# Single-residue replacements in a minibinder against the MGS-like domain of PurH

The target was the MGS-like domain of the bifunctional purine biosynthesis protein PurH from *Pseudomonas aeruginosa*.

Target sequence: TRLPIRRALISVSDKTGVVDFARELVALGVEILSTGGTYKLLRDNGISAVEVADYTGFPEMMDGRVKTLHPKVHGGILGRRDLDGAVMEQHGIKPIDLVAVNLYPFEATVARPDCDLPTAIENIDIGGPTMVRSAAKNHKDVAIVV

Starting binder sequence: MSLREIRRRKRELKAAFEDLFRAMRRGDSDEVIAALEAARDRAFRNLKRVGGNRAAIRVAVRNLFEFQEEKERGLIPERIFHFPKGN

Computed backbone of the complex, before any changes:
Amino acid sequence: TRLPIRRALISVSDKTGVVDFARELVALGVEILSTGGTYKLLRDNGISAVEVADYTGFPEMMDGRVKTLHPKVHGGILGRRDLDGAVMEQHGIKPIDLVAVNLYPFEATVARPDCDLPTAIENIDIGGPTMVRSAAKNHKDVAIVV
Amino acid sequence: MSLREIRRRKRELKAAFEDLFRAMRRGDSDEVIAALEAARDRAFRNLKRVGGNRAAIRVAVRNLFEFQEEKERGLIPERIFHFPKGN
Repeated sequence: TRLPIRRALISVSDKTGVVDFARELVALGVEILSTGGTYKLLRDNGISAVEVADYTGFPEMMDGRVKTLHPKVHGGILGRRDLDGAVMEQHGIKPIDLVAVNLYPFEATVARPDCDLPTAIENIDIGGPTMVRSAAKNHKDVAIVV
Repeated sequence: MSLREIRRRKRELKAAFEDLFRAMRRGDSDEVIAALEAARDRAFRNLKRVGGNRAAIRVAVRNLFEFQEEKERGLIPERIFHFPKGN
């Protein structure tokens, strides 16, 4: 039977339910990519996942600012399954069929009475919204869970 | 928790997903879709309450796969699947 979702990227700030979500995906044969605290939580709960740095071959750099901004991630999301197969294969880009993110630690952080400017700046999330935008651009081929 | 009650809540959630998918196939308005998503979210919370997170998430993931399969076949318009909210 054809599997409509074969590879999922899961990177969430709200970890509620993510282990059960990932466990069900793995039980259905889905490969899981993840980053940071999400990856550690999944690993600690026995969920098979690949850390994005290992997937791309580029380490997480610049205090985590550079982790999902890579052609293997965005090409996997943006690649049109009916048109871009050859170029994806040429460059080692595998499809990413599901993007699961929940966004806004920034709003929760800046609402805190003790938040200072350096903390606010470091909580500007770039990776999540950019992945959602890429998945939305290719919504024919990619499921988005927020 | 009664297995009968868990089975009942599973059926209710599955029915809420099917109502939602039927509306999507028909091309119903965004307002109708949002109302059906809210009803599905209530059914998801009801199942979570009696059967736990895993039971509710299993049904929702299975329906995510069905949604994606129907979208690939052109049966449902190309829409974003909003995963049920548990709170």

All structures and effects on binding described here were computed, and none was measured experimentally.

## 1. Glu72→Ile

Glu72, in helix 3 of the binder, formed a salt bridge with target Arg2 and rested against target Pro4. Versus the parent sequence (the best design so far, here the starting binder), Glu72→Ile was predicted to bind far worse, and it was discarded. The mutant could not be placed reliably on the target, so its contacts were uncertain. A branched, nonpolar side chain may have been ill suited to this partly polar site.

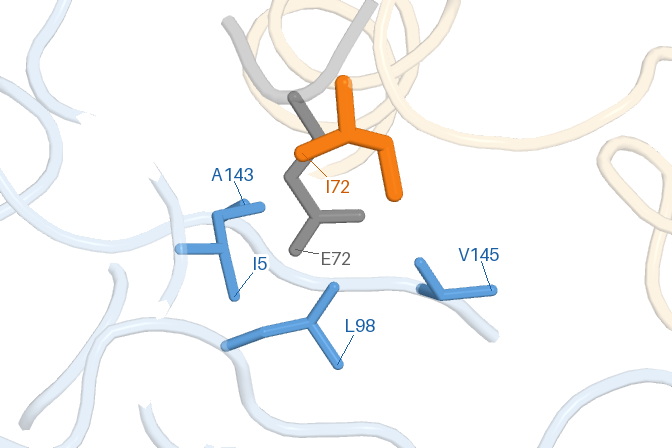
Glu72→Ile with the old binder superposed on the new pose, showing the old side chain in gray, the new one in orange and target Ile5, Leu98, Ala143 and Val145 in blue. Dashes in these pictures mark polar contacts in a single prediction; some don't hold up in repeat predictions, and the text doesn't count them.

## 2. Arg62→Gly

Binder Arg62, also in helix 3, paired with target Glu24 and lay against target Leu28. Predicted binding after Arg62→Gly was about on par with that of the parent sequence, which was retained. Glycine made no persistent contact. Elsewhere, some nonpolar packing was lost, but binder Arg54 formed a salt bridge with Glu24 and may have stood in for the missing arginine.

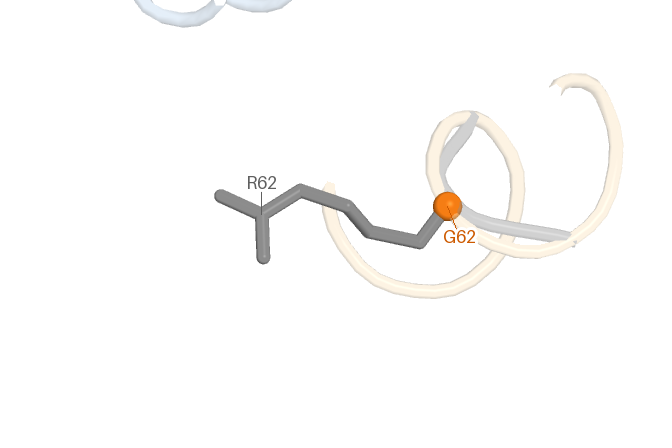
Arg62→Gly with the old binder superposed on the new pose and no target residue near enough to be drawn.

## 3. Val61→Arg

Val61, in binder helix 3, sat against Phe21 and Glu24 of a target helix. Set against the parent sequence, Val61→Arg gave far weaker modelled binding and was dropped. No dependable binding pose emerged. A long, charged side chain probably could not fit where the small valine had met the aromatic ring.

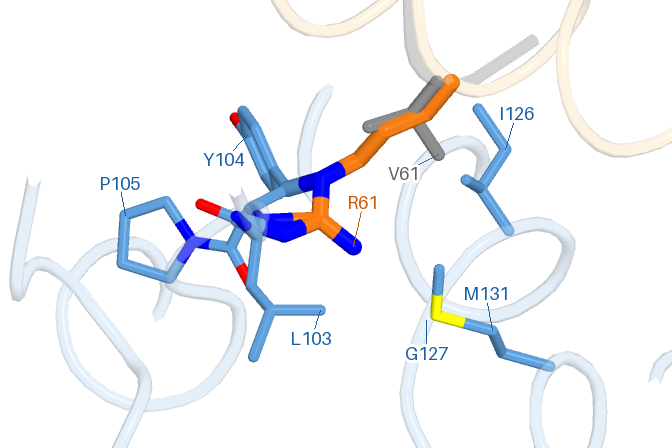
Val61→Arg with the old binder superposed on the new pose, beside target Leu103, Tyr104, Pro105, Ile126, Gly127 and Met131.

## 4. Arg54→Lys

Arg54 of binder helix 3 contacted target Asp20 and lay near the like charge of target Arg23. The Arg54→Lys mutant was predicted to bind about as well as the parent sequence and was not adopted. Lysine only grazed Asp20, and binder Arg62 lost its contacts with target Glu24 and Leu28. Neither binder arginine therefore seemed to contribute much.

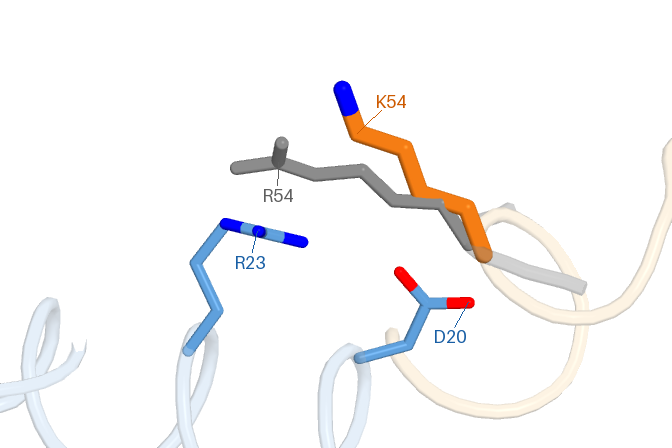
Arg54→Lys beside target Asp20 and Arg23.

## 5. Glu78→Pro

Glu78, in the binder loop after helix 3, lay against target His139 and Lys140. Computed binding after Glu78→Pro was better than that of the parent sequence, and the replacement was carried forward. Proline kept the His139 contact, binder Leu64 reached target Phe21, and binder Phe81 gained a backbone hydrogen bond with the target strand at Ile144. Because proline restricts the backbone, it may have held the loop in a shape suited to pairing with that strand.

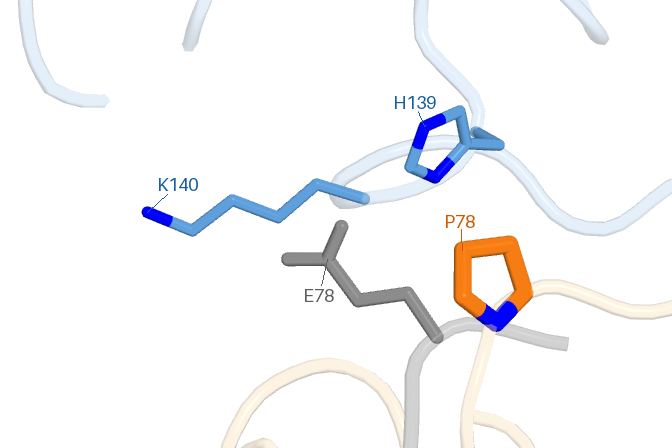
Glu78→Pro beside target His139 and Lys140.

## 6. Leu64→Met

Leu64, in binder helix 3, occupied a hydrophobic patch formed by target Ile5, Phe21, Leu98 and Val145. Relative to the parent sequence, Leu64→Met gave weaker predicted binding and was set aside. Methionine kept only Phe21 and Leu98, and polar contacts lapsed elsewhere, including the bond from binder Phe81 to target Ile144. The branched leucine probably filled this patch better than a slender, flexible chain did.

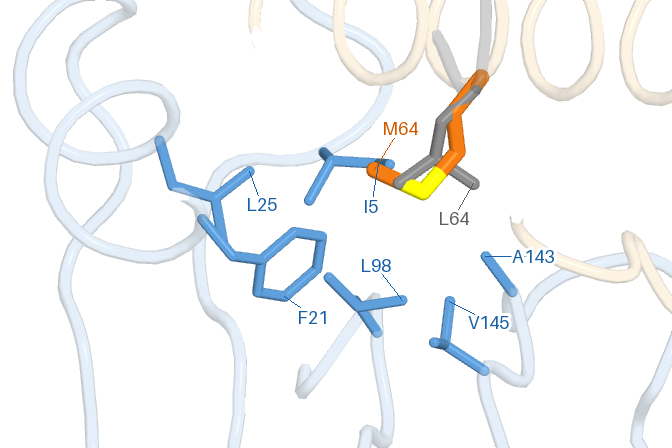
Leu64→Met among target Ile5, Phe21, Leu25, Leu98, Ala143 and Val145.

## 7. Phe83→Ile

Phe83, in the binder's C-terminal loop, packed against target Phe21 and Val145 and shared a backbone hydrogen bond with target Val146. Versus the parent sequence, Phe83→Ile was predicted to bind far worse, and it was rejected. Isoleucine still touched Phe21 and Val145, but the backbone bond disappeared, as did that between binder Phe81 and target Ile144. The aromatic ring may have seated the loop along the strand in a way that hydrophobicity alone could not.

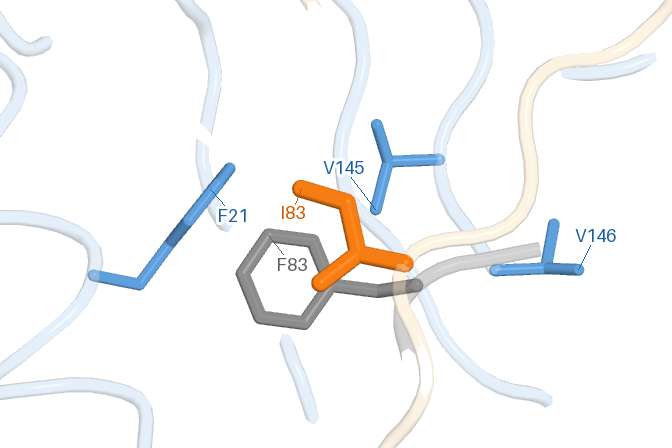
Phe83→Ile beside target Phe21, Val145 and Val146.

## 8. Lys71→Thr

Lys71, late in binder helix 3, donated hydrogen bonds to the backbone of target His139 and Val142. Modelled binding after Lys71→Thr roughly matched that of the parent sequence, which stayed unchanged. The shorter threonine merely brushed His139, and binder Gln68 also lost its bond to the backbone of target Asp141. Such bonds may have offered little net gain, since water can satisfy the same groups.

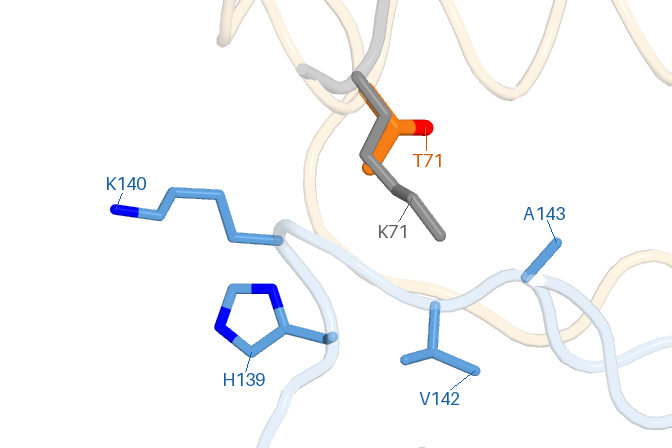
Lys71→Thr beside target His139, Lys140, Val142 and Ala143.

## 9. Arg58→Asn

Arg58, in binder helix 3, lay along target Glu24 and formed a salt bridge with it. Compared with the parent sequence, Arg58→Asn gave weaker computed binding and was not kept. Asparagine still touched Glu24 and hydrogen-bonded to it, and new bonds to the target backbone appeared elsewhere. These neutral interactions apparently did not make up for the lost charge pair.

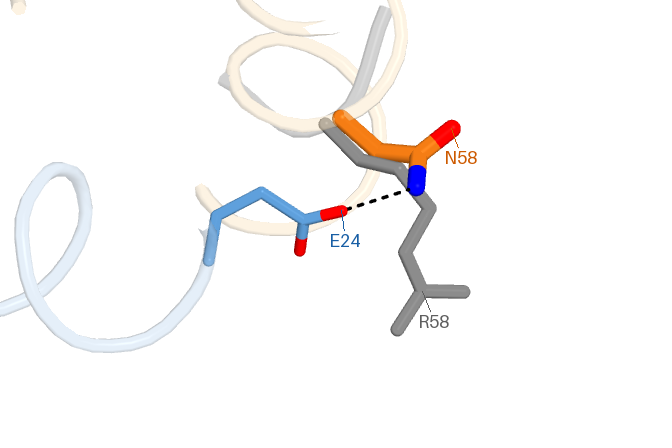
Arg58→Asn beside target Glu24.

## 10. Ile57→His

In the parent sequence, Ile57 of binder helix 3 touched only target Asp20. The Ile57→His mutant was predicted to bind better and became the new parent sequence. Histidine contacted both Asp20 and target Phe21. A polar, aromatic ring is a plausible partner for an adjacent carboxylate and phenyl group, although the contacts alone did not establish the cause of the gain.

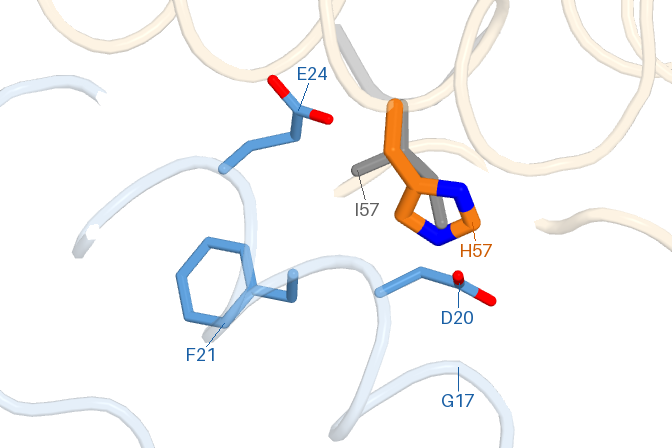
Ile57→His beside target Gly17, Asp20, Phe21 and Glu24.

## 11. Gln68→Met

Gln68, in binder helix 3, rested on target Pro4, Ile5 and Ala143 and hydrogen-bonded to the backbone of target Lys140. Expected binding after Gln68→Met was about level with that of the parent sequence, so glutamine stayed. Methionine gave up the hydrogen bond but kept the packing and extended it to target Asp141 and Val142. The broader contact may have balanced the polar loss.

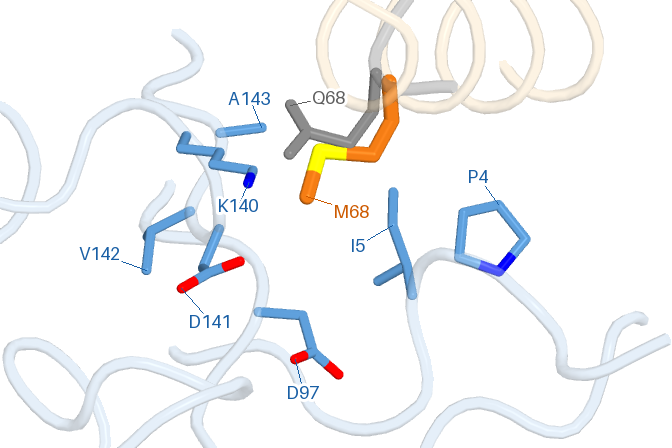
Gln68→Met among target Pro4, Ile5, Asp97 and Lys140 to Ala143.

## 12. Asp41→Arg

Asp41 lay in binder helix 2 and had no lasting contact with the target. Against the parent sequence, Asp41→Arg gave far weaker predicted binding and was discarded. Arginine made no lasting contact either, so local contacts did not explain the result. Binder Leu64 and Gln68 lost some target contacts while other residues gained some, suggesting that the charge reversal might have acted indirectly, through the binder's fold.

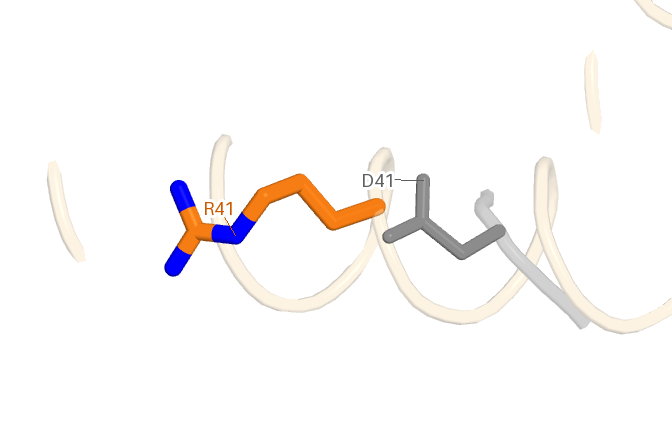
Asp41→Arg, with no target residue near enough to be drawn.

## 13. His57→Arg

His57, in binder helix 3, lay against target Asp20 and Phe21. Versus the parent sequence, His57→Arg was predicted to bind far worse, and histidine was kept. Arginine formed a salt bridge with Asp20 but left Phe21, while binder Arg58 and Phe83 lost packing against target Glu24 and Val145, respectively. The long, charged chain may have unsettled its neighbours at a cost greater than the benefit of the new ion pair.

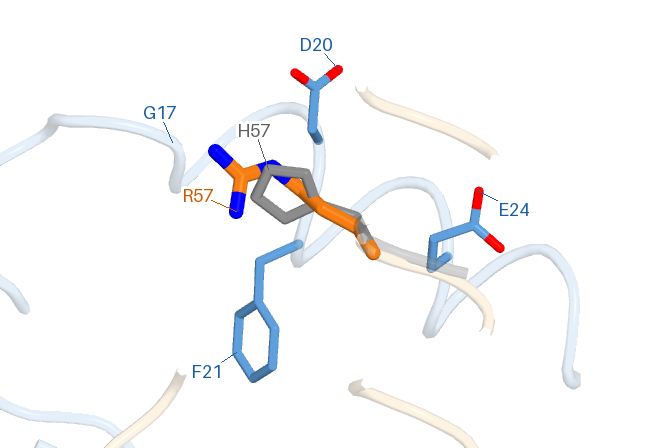
His57→Arg beside target Gly17, Asp20, Phe21 and Glu24.

## 14. Glu72→Gln

By this stage, Glu72 of binder helix 3 made only glancing contact with target Pro4, Lys140 and Asp141. Modelled binding after Glu72→Gln was better than that of the parent sequence, and the replacement was carried forward. Glutamine settled against Pro4. Removing a negative charge near Asp141 may have eased repulsion, while glutamine, unlike the earlier isoleucine, preserved the length and polarity of the side chain.

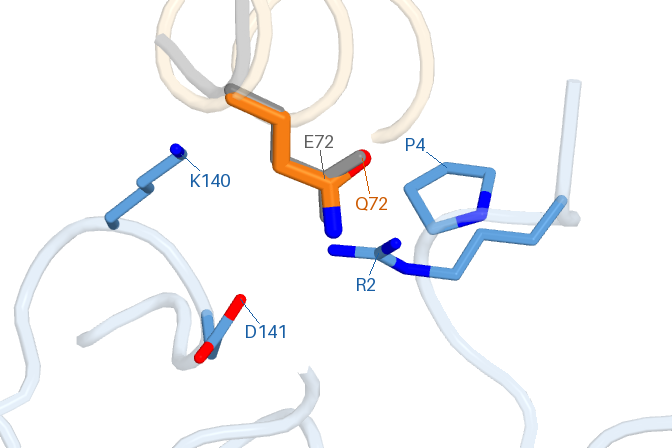
Glu72→Gln beside target Arg2, Pro4, Lys140 and Asp141.

## 15. His57→Val

In the updated parent sequence, binder His57 still spanned target Asp20 and Phe21. Against that parent, His57→Val was roughly equivalent in predicted binding and was not adopted. Valine touched only Asp20, so contact with Phe21 from this position appeared dispensable. Compensation may have come from binder Asn53 and Arg54, which engaged Asp20, and from binder Arg62, which paired with target Glu24.

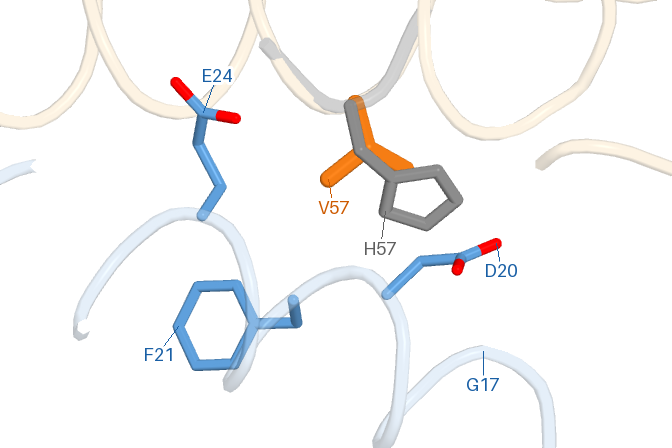
His57→Val beside target Gly17, Asp20, Phe21 and Glu24.

## 16. Lys71→Thr in a later parent sequence

Binder Lys71 remained hydrogen-bonded to the backbone of target His139 and Val142. Versus the parent sequence, Lys71→Thr was again predicted to bind about equally well, and lysine was retained. Threonine scarcely reached His139. Binder Phe65 and Gln68 lost contact with target Pro4, while binder Glu69 gained a salt bridge with target Arg2. The similar outcome in two backgrounds suggested that the lysine's bonds were not essential.

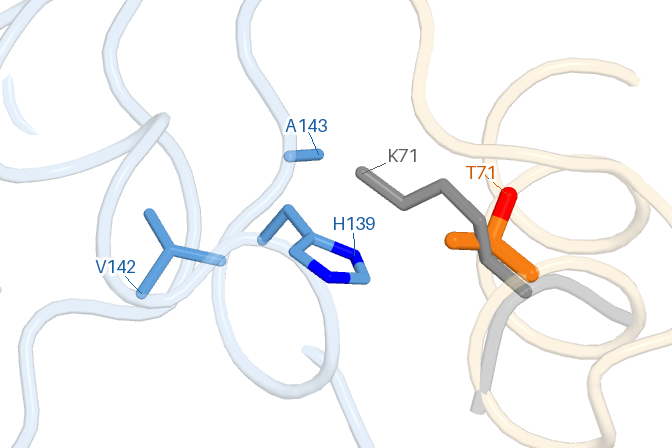
Lys71→Thr beside target His139, Val142 and Ala143.

## 17. His57→Ile

His57→Ile restored the binder's starting residue where histidine had contacted target Asp20 and Phe21. Computed binding after this replacement was worse than that of the parent sequence, so histidine stayed. Isoleucine touched only Asp20, and the salt bridge with target Glu24 passed from binder Arg58 to Arg54. Since valine had also lacked the Phe21 contact without a clear penalty, disturbance of Arg58 was perhaps the likelier cause.

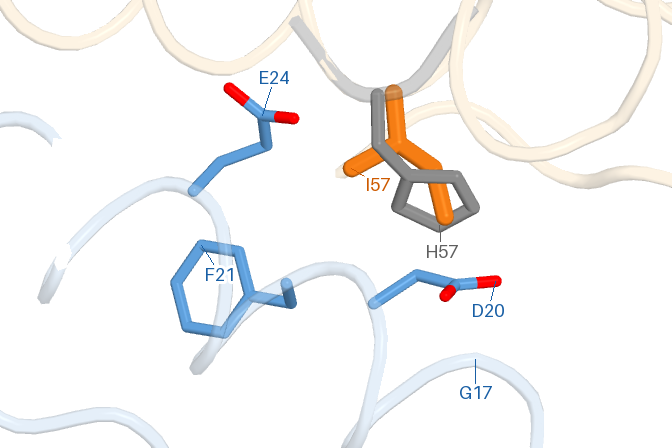
His57→Ile beside target Gly17, Asp20, Phe21 and Glu24.

## The resulting design and the preferences of the target

The best design carried Ile57→His, Glu72→Gln and Glu78→Pro. It was predicted to bind far better than the starting binder, and its interface was modelled with confidence.

Final binder sequence: MSLREIRRRKRELKAAFEDLFRAMRRGDSDEVIAALEAARDRAFRNLKRVGGNRAAHRVAVRNLFEFQEEKQRGLIPPRIFHFPKGN

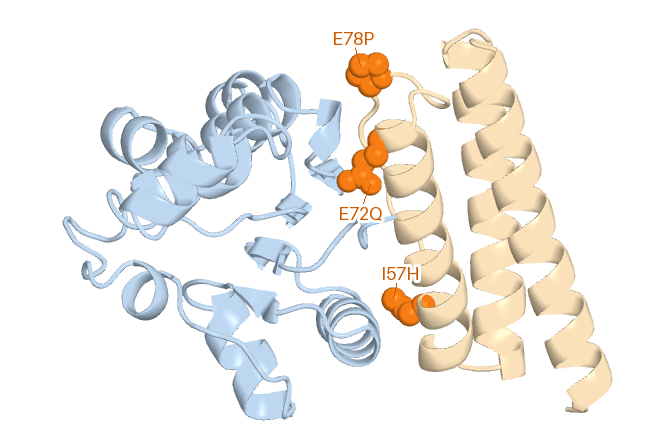
The whole final complex, with the target in pale blue, the binder in pale orange and the side chains that differ from the start as orange spheres.

The predictions favored a hydrophobic face on binder helix 3, with a small valine at 61 against target Phe21 and a leucine at 64 in the patch around target Ile5, Leu98 and Val145. Binder Phe65 extended this face but was never varied. They also favored a C-terminal loop paired backbone to backbone with target Ile144 and Val146, apparently supported by proline at binder position 78 and an aromatic ring at 83.

Around this core, the preferred binder residues were arginine at 58, opposite target Glu24; histidine or valine at 57, beside target Asp20; and neutral, polar glutamine at 72, against target Pro4. Binder positions 54, 62, 68 and 71 tolerated the replacements tried. The largest predicted penalties, and so the choices most to be avoided, were arginine at 41, 57 or 61 and isoleucine at 72 or 83, followed by methionine at 64, asparagine at 58 and isoleucine at 57.